# Side-chain recognition between a minibinder and a DUF1064 protein

The target is a DUF1064 domain-containing protein from Ligilactobacillus pobuzihii. Its designed partner is a 74-residue minibinder with three helices.

Target sequence: MLDGYRFDSQQEASFYRQFIRGKCQQVSVHRPIRIIEPYQLGGTDCKGHDYKPDFVVIDQSGRGHLIDVKNSFTGYGVKADARLRFALIQSTQNQPVEVVIPRKGWFWLKIMDTKKKFEPIKMTSLDYDIHDYIGQ

Starting binder: MTPSQQFAAKFARNLHEKEGFSRAEAEAFVGRMDARAREAMAGENPRAPGYDPLLKKVMIQKIIEYIEDHEHHQ

Modelled complex:
Amino acid sequence: MLDGYRFDSQQEASFYRQFIRGKCQQVSVHRPIRIIEPYQLGGTDCKGHDYKPDFVVIDQSGRGHLIDVKNSFTGYGVKADARLRFALIQSTQNQPVEVVIPRKGWFWLKIMDTKKKFEPIKMTSLDYDIHDYIGQ
Amino acid sequence: MTPSQQFAAKFARNLHEKEGFSRAEAEAFVGRMDARAREAMAGENPRAPGYDPLLKKVMIQKIIEYIEDHEHHQ
């Protein structure tokens, strides 16, 4: 447990420690984001669904980031279910998922659902505008 | 376009343009999810003002169900 949070991996803890703690206006760890509100079909109650990013961050400049932490990009985004999930999040939230791989003092960044061949870029902080990289 | 149509078009476009699905694959998948959603809504009145917002929700639900059913079979 670090700063009252429980992380699911050492990579999540590493990313938090190096790039979020003390460096962002807000952070939410494992916060559910409602994709579908509960609804009824023929009188039957149906629960909604939530998407749970590893982090939701408001950076020092007030910009929001949806962050998933991974060990590598190998196999990532090539599976049909992962590609469907990223497209669904982009289509419902109007904000791409940012996949990060932490290292010592820096991280790889890949902004999902932008370009088919978006190459990962090296970053040292979360204080960036994703629109500078994906267009608007 | 209606909200469900807007979502369907946006999702298919994202699959094709950004996730490497062909146009035909993206449209076929979205069409299947639309059909499954309408089947689940067979008891609903398609002329009710709440039908289309519900169709959008149910379509998204069917997409999520598909993803979860196939998450470990790739």

The site centers on a target helix that presents nonpolar L84, A87 and L88, bordered by D81, R83, R85 and S91. Beside it, strands contribute I36, Y39, L41 and H49.

All structures and binding effects here are computed rather than measured, and they may be mistaken. Each mutant is compared with the template, the best design so far, which is initially the starting binder.

## 1. R36K

Binder R36, in helix 2, has no steady contact with the target. With lysine there, predicted binding stays level. K36 makes no steady contact either, and conserving a positive charge away from the interface probably changes little. The template keeps arginine.

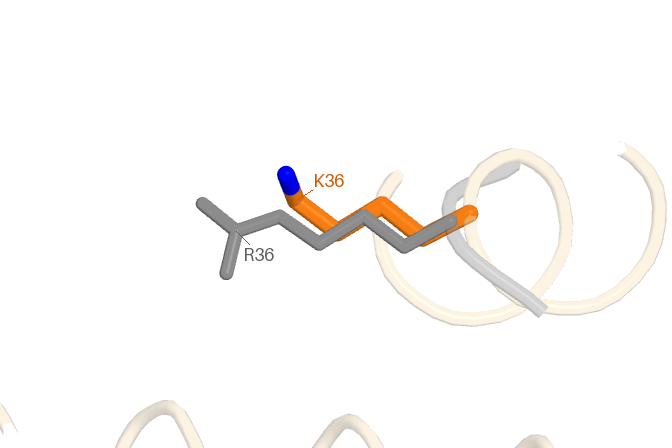
R36K, with the old side chain gray and the new one orange; target residues, otherwise blue, are too distant to be drawn. Throughout, dashed lines are the polar contacts of just the one model drawn; some don't hold up in repeat predictions, and the text doesn't count them.

## 2. S22T

Binder S22 lies in a loop and has no regular partner on the target. The swap is worth a look because it doesn't move predicted binding. T22 also stays off the interface, and a new contact between binder E19 and target F86 brings no evident benefit. The template is unchanged.

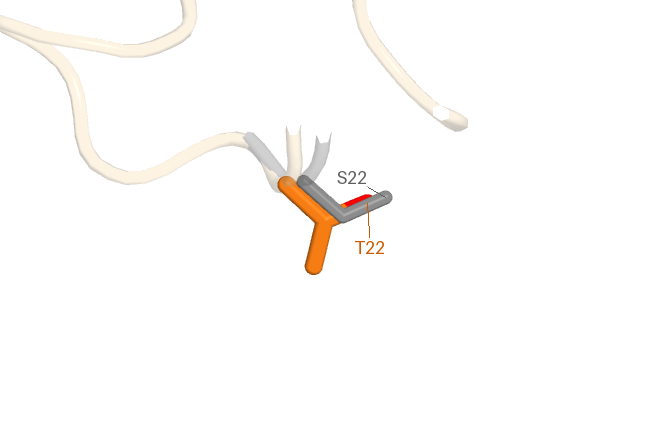
S22T, with no target residue near enough to be drawn.

## 3. H70N

Binder H70, in helix 3, only grazes target D81. Set against the template, the mutant is computed to be about equivalent. N70 grazes the same aspartate, suggesting a contact too marginal to distinguish these polar side chains. Histidine stays.

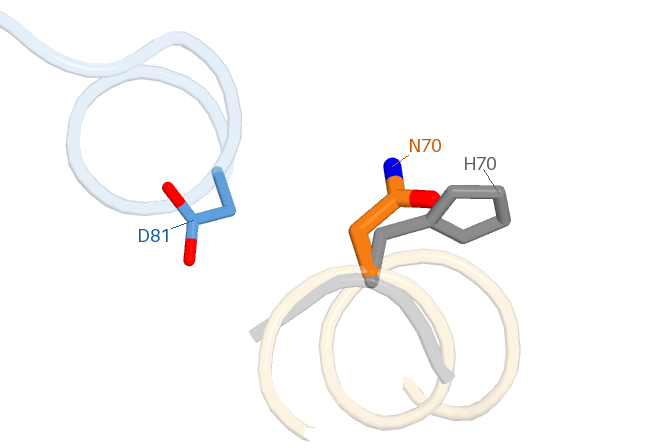
H70N beside target D81.

## 4. E19N+A40R+L54N

Binder loop residue E19 hydrogen-bonds through its backbone to target R83 and lies against R83 and the like-charged D113. Binder A40, in helix 2, brushes target L41, while L54, in helix 3, rests on target Y39 and L41.

Modeled together, these swaps appear to impair binding severely. No reliable bound arrangement emerges, so new contacts cannot be assigned. Polar asparagine may suit the Y39 and L41 surface poorly, but no swap can be blamed individually. None is kept.

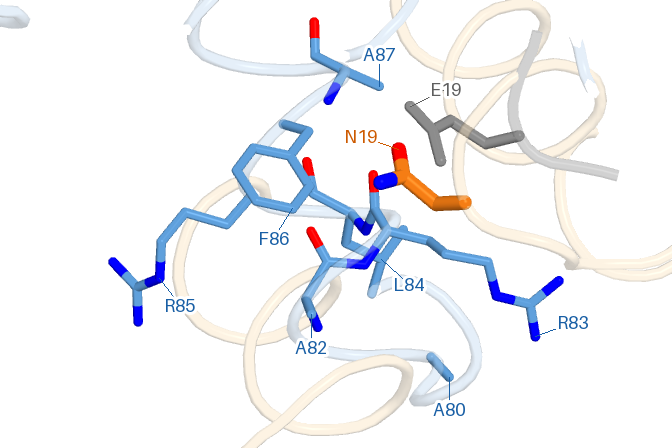
E19N, with the mutant laid onto the template's pose near target R83, L84, F86 and A87.

## 5. N14H+I64V+E71N

Binder N14, in helix 1, hydrogen-bonds to target S91. In helix 3, I64 sits against target H49 and L88, and E71 forms a salt bridge with target R85 near the like-charged D81.

The thing to know about this combination is that it greatly weakens the predicted interaction. H14 meets target A87, Q90 and D113 but lacks the hydrogen bond, V64 no longer reaches L88, and N71 only skims D81 and R85. Any of these losses could matter, and added contacts from binder F11 and Q61 apparently fail to compensate. The template stands.

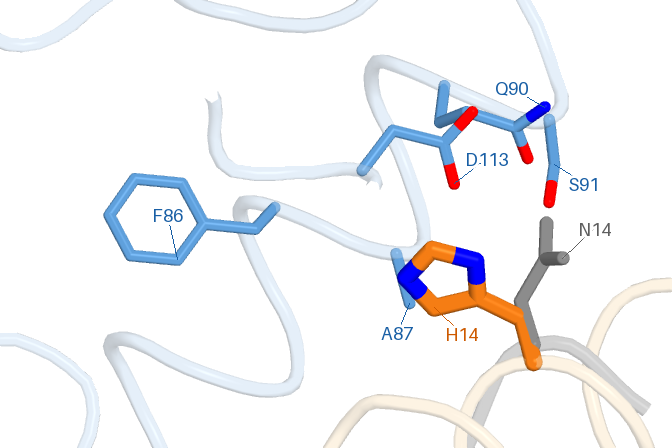
N14H among target F86, A87, Q90, S91 and D113.

## 6. L54Y

Binder L54 covers target strand residues Y39 and L41. With tyrosine in its place, the binding outlook is likely negative. Y54 loses L41 and scarcely reaches Y39, although binder K57 now leans on Y39. The larger, flat side chain probably fits this patch less well than leucine, which is retained.

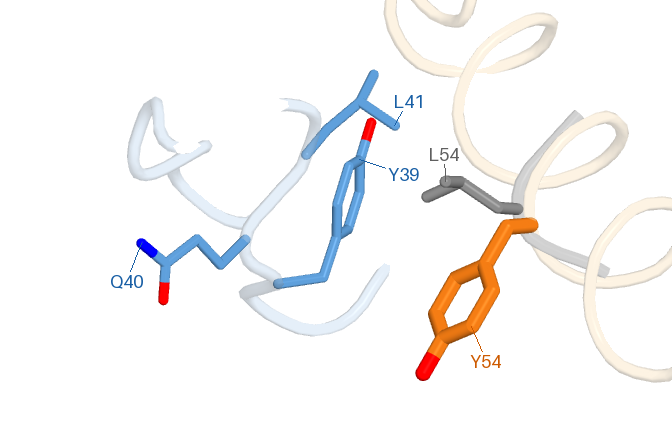
L54Y beside target Y39, Q40 and L41.

## 7. I67L

Binder I67, in helix 3, lies against target L84 and R85. Given leucine, predicted binding drops. L67 keeps both partners and adds D81, but binder L54 and V58 lose touch with target L41. Moving the side-chain branch away from the backbone may alter how the whole helix sits. The swap is discarded.

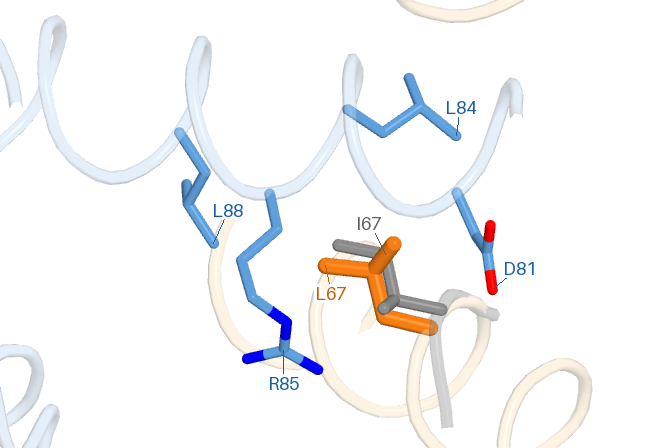
I67L with target D81, L84, R85 and L88.

## 8. Q61R

Binder Q61, in helix 3, makes only glancing contact with target I36, Y39, K47 and H49. This swap merits attention because it improves predicted binding.

R61 settles against I36 and hydrogen-bonds to the backbone of target K47 and G48. Arginine's length probably closes a gap, bringing its hydrogen-bond donors to backbone carbonyls while its stem supplies nonpolar contact. This mutant becomes the template.

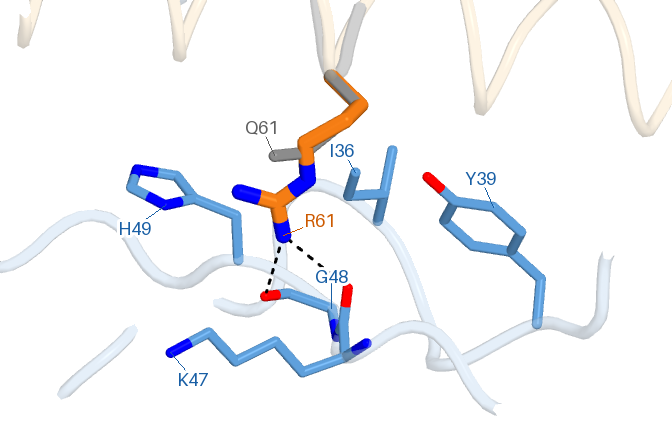
Q61R among target I36, Y39, K47, G48 and H49.

## 9. K18P+S22T+P53E

Binder loop residue K18 rests on target D113 and T114. Neither S22 nor P53, in helix 3, steadily touches the target. Against the template, the mutant is predicted to be better.

P18 meets target K116 and K117, while T22 and E53 remain off the interface. Binder E19 gives up its packing against target R83 and gains a salt bridge to K117; binder N14 hydrogen-bonds to target T114, and F11 reaches target L84. Proline may reshape the loop, but its effect is not isolated, and S22T, neutral earlier, is the only swap tested alone. All three enter the template.

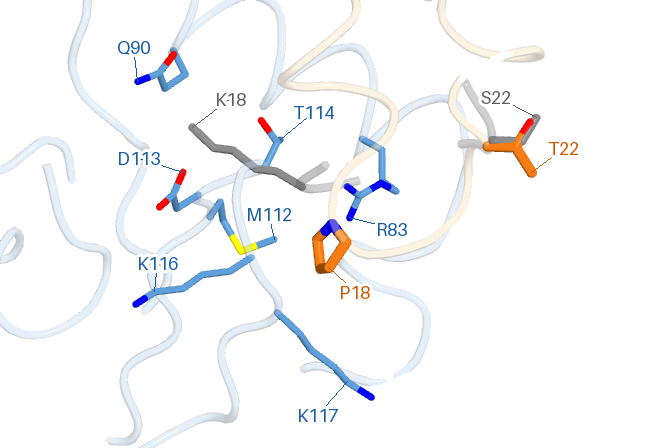
K18P and S22T, with target residues including R83, D113, T114, K116 and K117.

## 10. A40G+L54E+Y66D

In this template, binder A40 brushes target L41, L54 rests on target Y39, and Y66, in helix 3, covers target L84. When modeled, the combination appears to damage binding badly, and the binder cannot be placed with confidence. Carboxylates are costly to bury against nonpolar surfaces, and glycine can loosen a helix, so each swap is a plausible contributor. None carries forward.

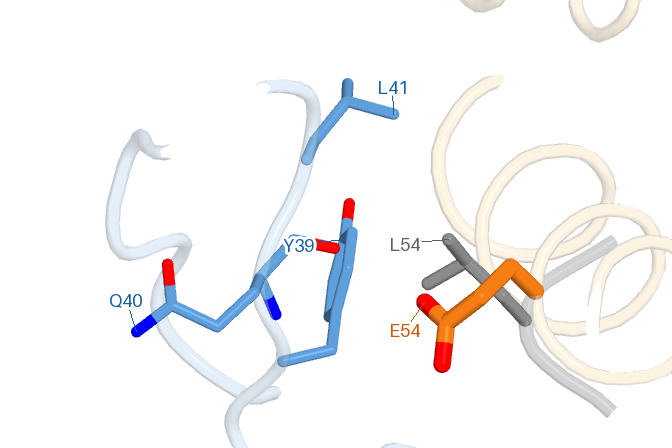
L54E near target Y39, Q40 and L41.

## 11. K10P

Binder K10, in helix 1, lies against target S91 and hydrogen-bonds to N94. The main point about this swap is that it sharply weakens the modeled interaction.

P10 loses the hydrogen bond and hardly meets S91. Binder F7 gains target T92, while F11 loses target L84. Proline lacks the backbone NH that a helix uses, so distortion probably compounds the lost contacts. Lysine stays.

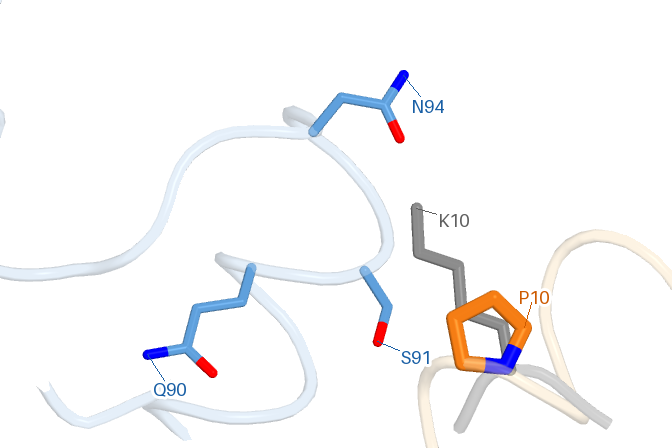
K10P beside target Q90, S91 and N94.

## 12. E19Q

Binder E19 now forms a salt bridge with target K117, and its backbone hydrogen-bonds to R83. For glutamine, the predicted binding outlook is positive.

Q19 keeps the backbone bond, leaves K117, and nestles against target R83, F86 and A87. Binder P18 exchanges target K117 for I134, while F11 loses target L84 and N14 its bond to target T114. A neutral amide is probably easier than a carboxylate to tuck against this partly nonpolar surface. The swap joins the template.

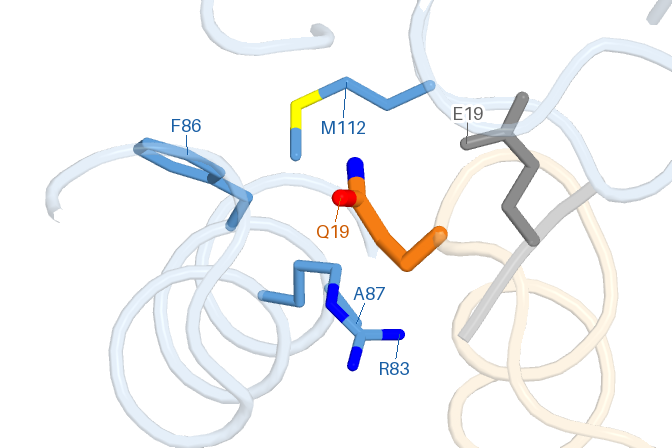
E19Q, with the old binder laid onto the new pose near target R83, F86, A87 and M112.

## 13. I67V

Binder I67 still contacts target L84 and R85. With valine, computed binding holds about level. V67 keeps both partners and adds D81, as leucine does, so that added contact alone cannot explain their different outcomes. Valine shares isoleucine's branching at the beta carbon, which may matter more here than size. The template retains isoleucine.

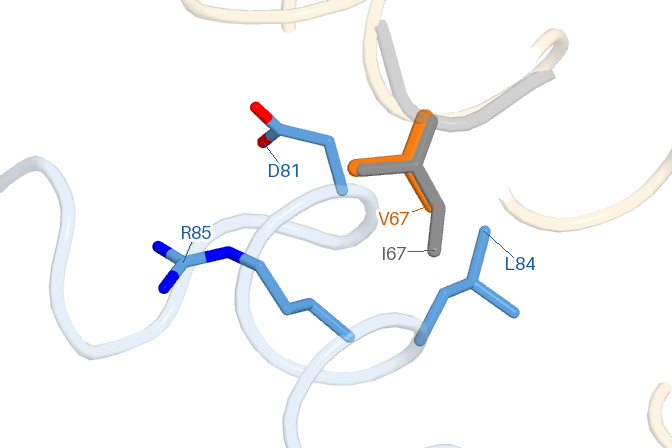
I67V with target D81, L84 and R85.

## 14. Y51F

Binder Y51, in helix 3, has no lasting target contact. The swap is of interest because it impairs predicted binding. F51 also stays off the interface, yet binder P18 loses target I134 and Q19 loses target F86 and A87, while F11 regains target L84. The contacts do not explain how removing a hydroxyl acts at this distance. Tyrosine is kept.

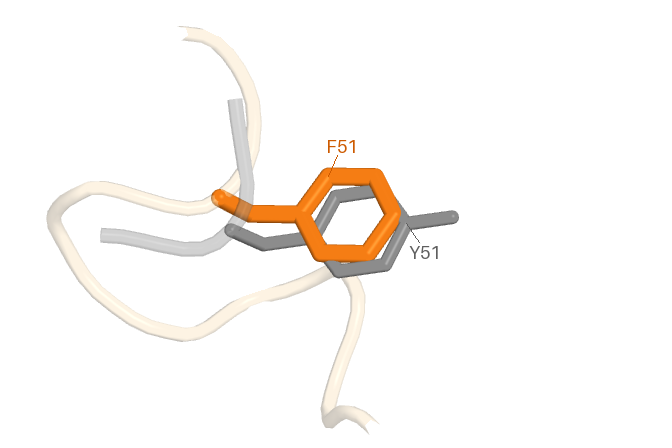
Y51F, with no target residue close enough to be shown.

## 15. H16Y

Binder H16, in helix 1, lacks a steady partner on the target. Compared with the template, the mutant is computed to be worse. Y16 gains no partner, and binder P18 and Q19 lose target I134 and A87, respectively. The larger ring may disturb the adjoining loop, though no direct contact establishes this. Histidine remains.

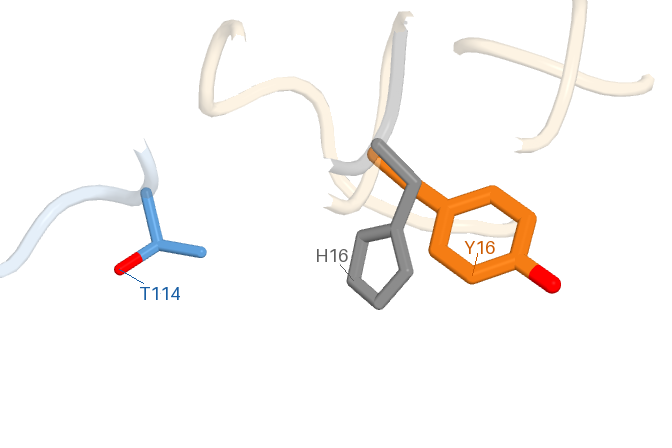
H16Y near target T114.

## 16. F11A+L54A+Q74M

Binder F11, in helix 1, spans target A87, L88 and S91. L54 covers target Y39 and L41, and the terminal Q74 skims target K79 and D81.

In the model, this mutant appears to bind far more weakly, with no dependable placement on the target. Trimming large nonpolar side chains to methyl groups plausibly leaves gaps over both helix and strand, although the individual effects cannot be separated. The template is unchanged.

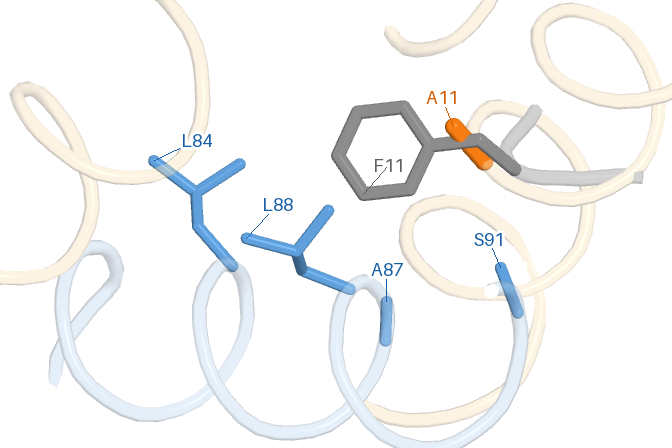
F11A, with the mutant laid onto the template's pose near target L84, A87, L88 and S91.

## 17. L54F

Binder L54 sits on target Y39 and L41. What matters about phenylalanine here is that it weakens the predicted interaction.

F54 retains both partners, and binder R61 gains Y39. Across the interface, however, binder P18, Q19 and F21 lose target I134, A87 and A80, respectively. Together with L54Y, this suggests that an aromatic ring is hard to accommodate without sacrificing contact somewhere. Leucine stays.

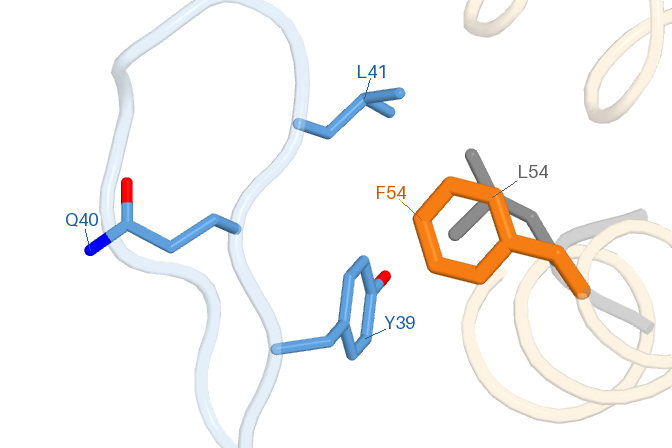
L54F beside target Y39, Q40 and L41.

## What the target wants from a binder

The best design carries K18P+E19Q+S22T+P53E+Q61R. It is predicted to bind far better than the starting binder, and its interface is modeled with confidence.

Final sequence: MTPSQQFAAKFARNLHEPQGFTRAEAEAFVGRMDARAREAMAGENPRAPGYDELLKKVMIRKIIEYIEDHEHHQ

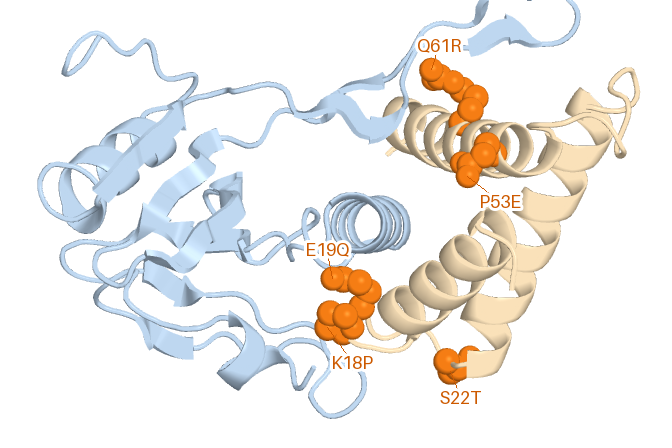
The final complex, with the target pale blue, the binder pale orange, and side chains that differ from the start as orange spheres.

The predictions favor a nonpolar face over target L84, A87 and L88, supplied by binder F7, F11, L15, F21, F29, I60, I63, I64, Y66 and I67. Most of these are implicated by contacts rather than individual swaps. Shape counts where it is tested: position 67 favors beta-branched isoleucine or valine over leucine, while position 54, on target Y39 and L41, favors leucine over aromatic rings.

Around this face, the models favor a long hydrogen-bond donor, arginine, at binder position 61 to reach the target backbone at K47 and G48. They prefer neutral glutamine to glutamate at 19, in a loop containing P18, whose own support comes only from a combined mutant. The binder also retains polar links from K10 to target N94, N14 to target S91, and E71 to target R85.

The predictions argue against proline at binder position 10 and against combinations that shrink the nonpolar anchors or make them polar. They also favor keeping H16 and Y51, where even modest swaps reduce expected binding although neither residue steadily touches the target.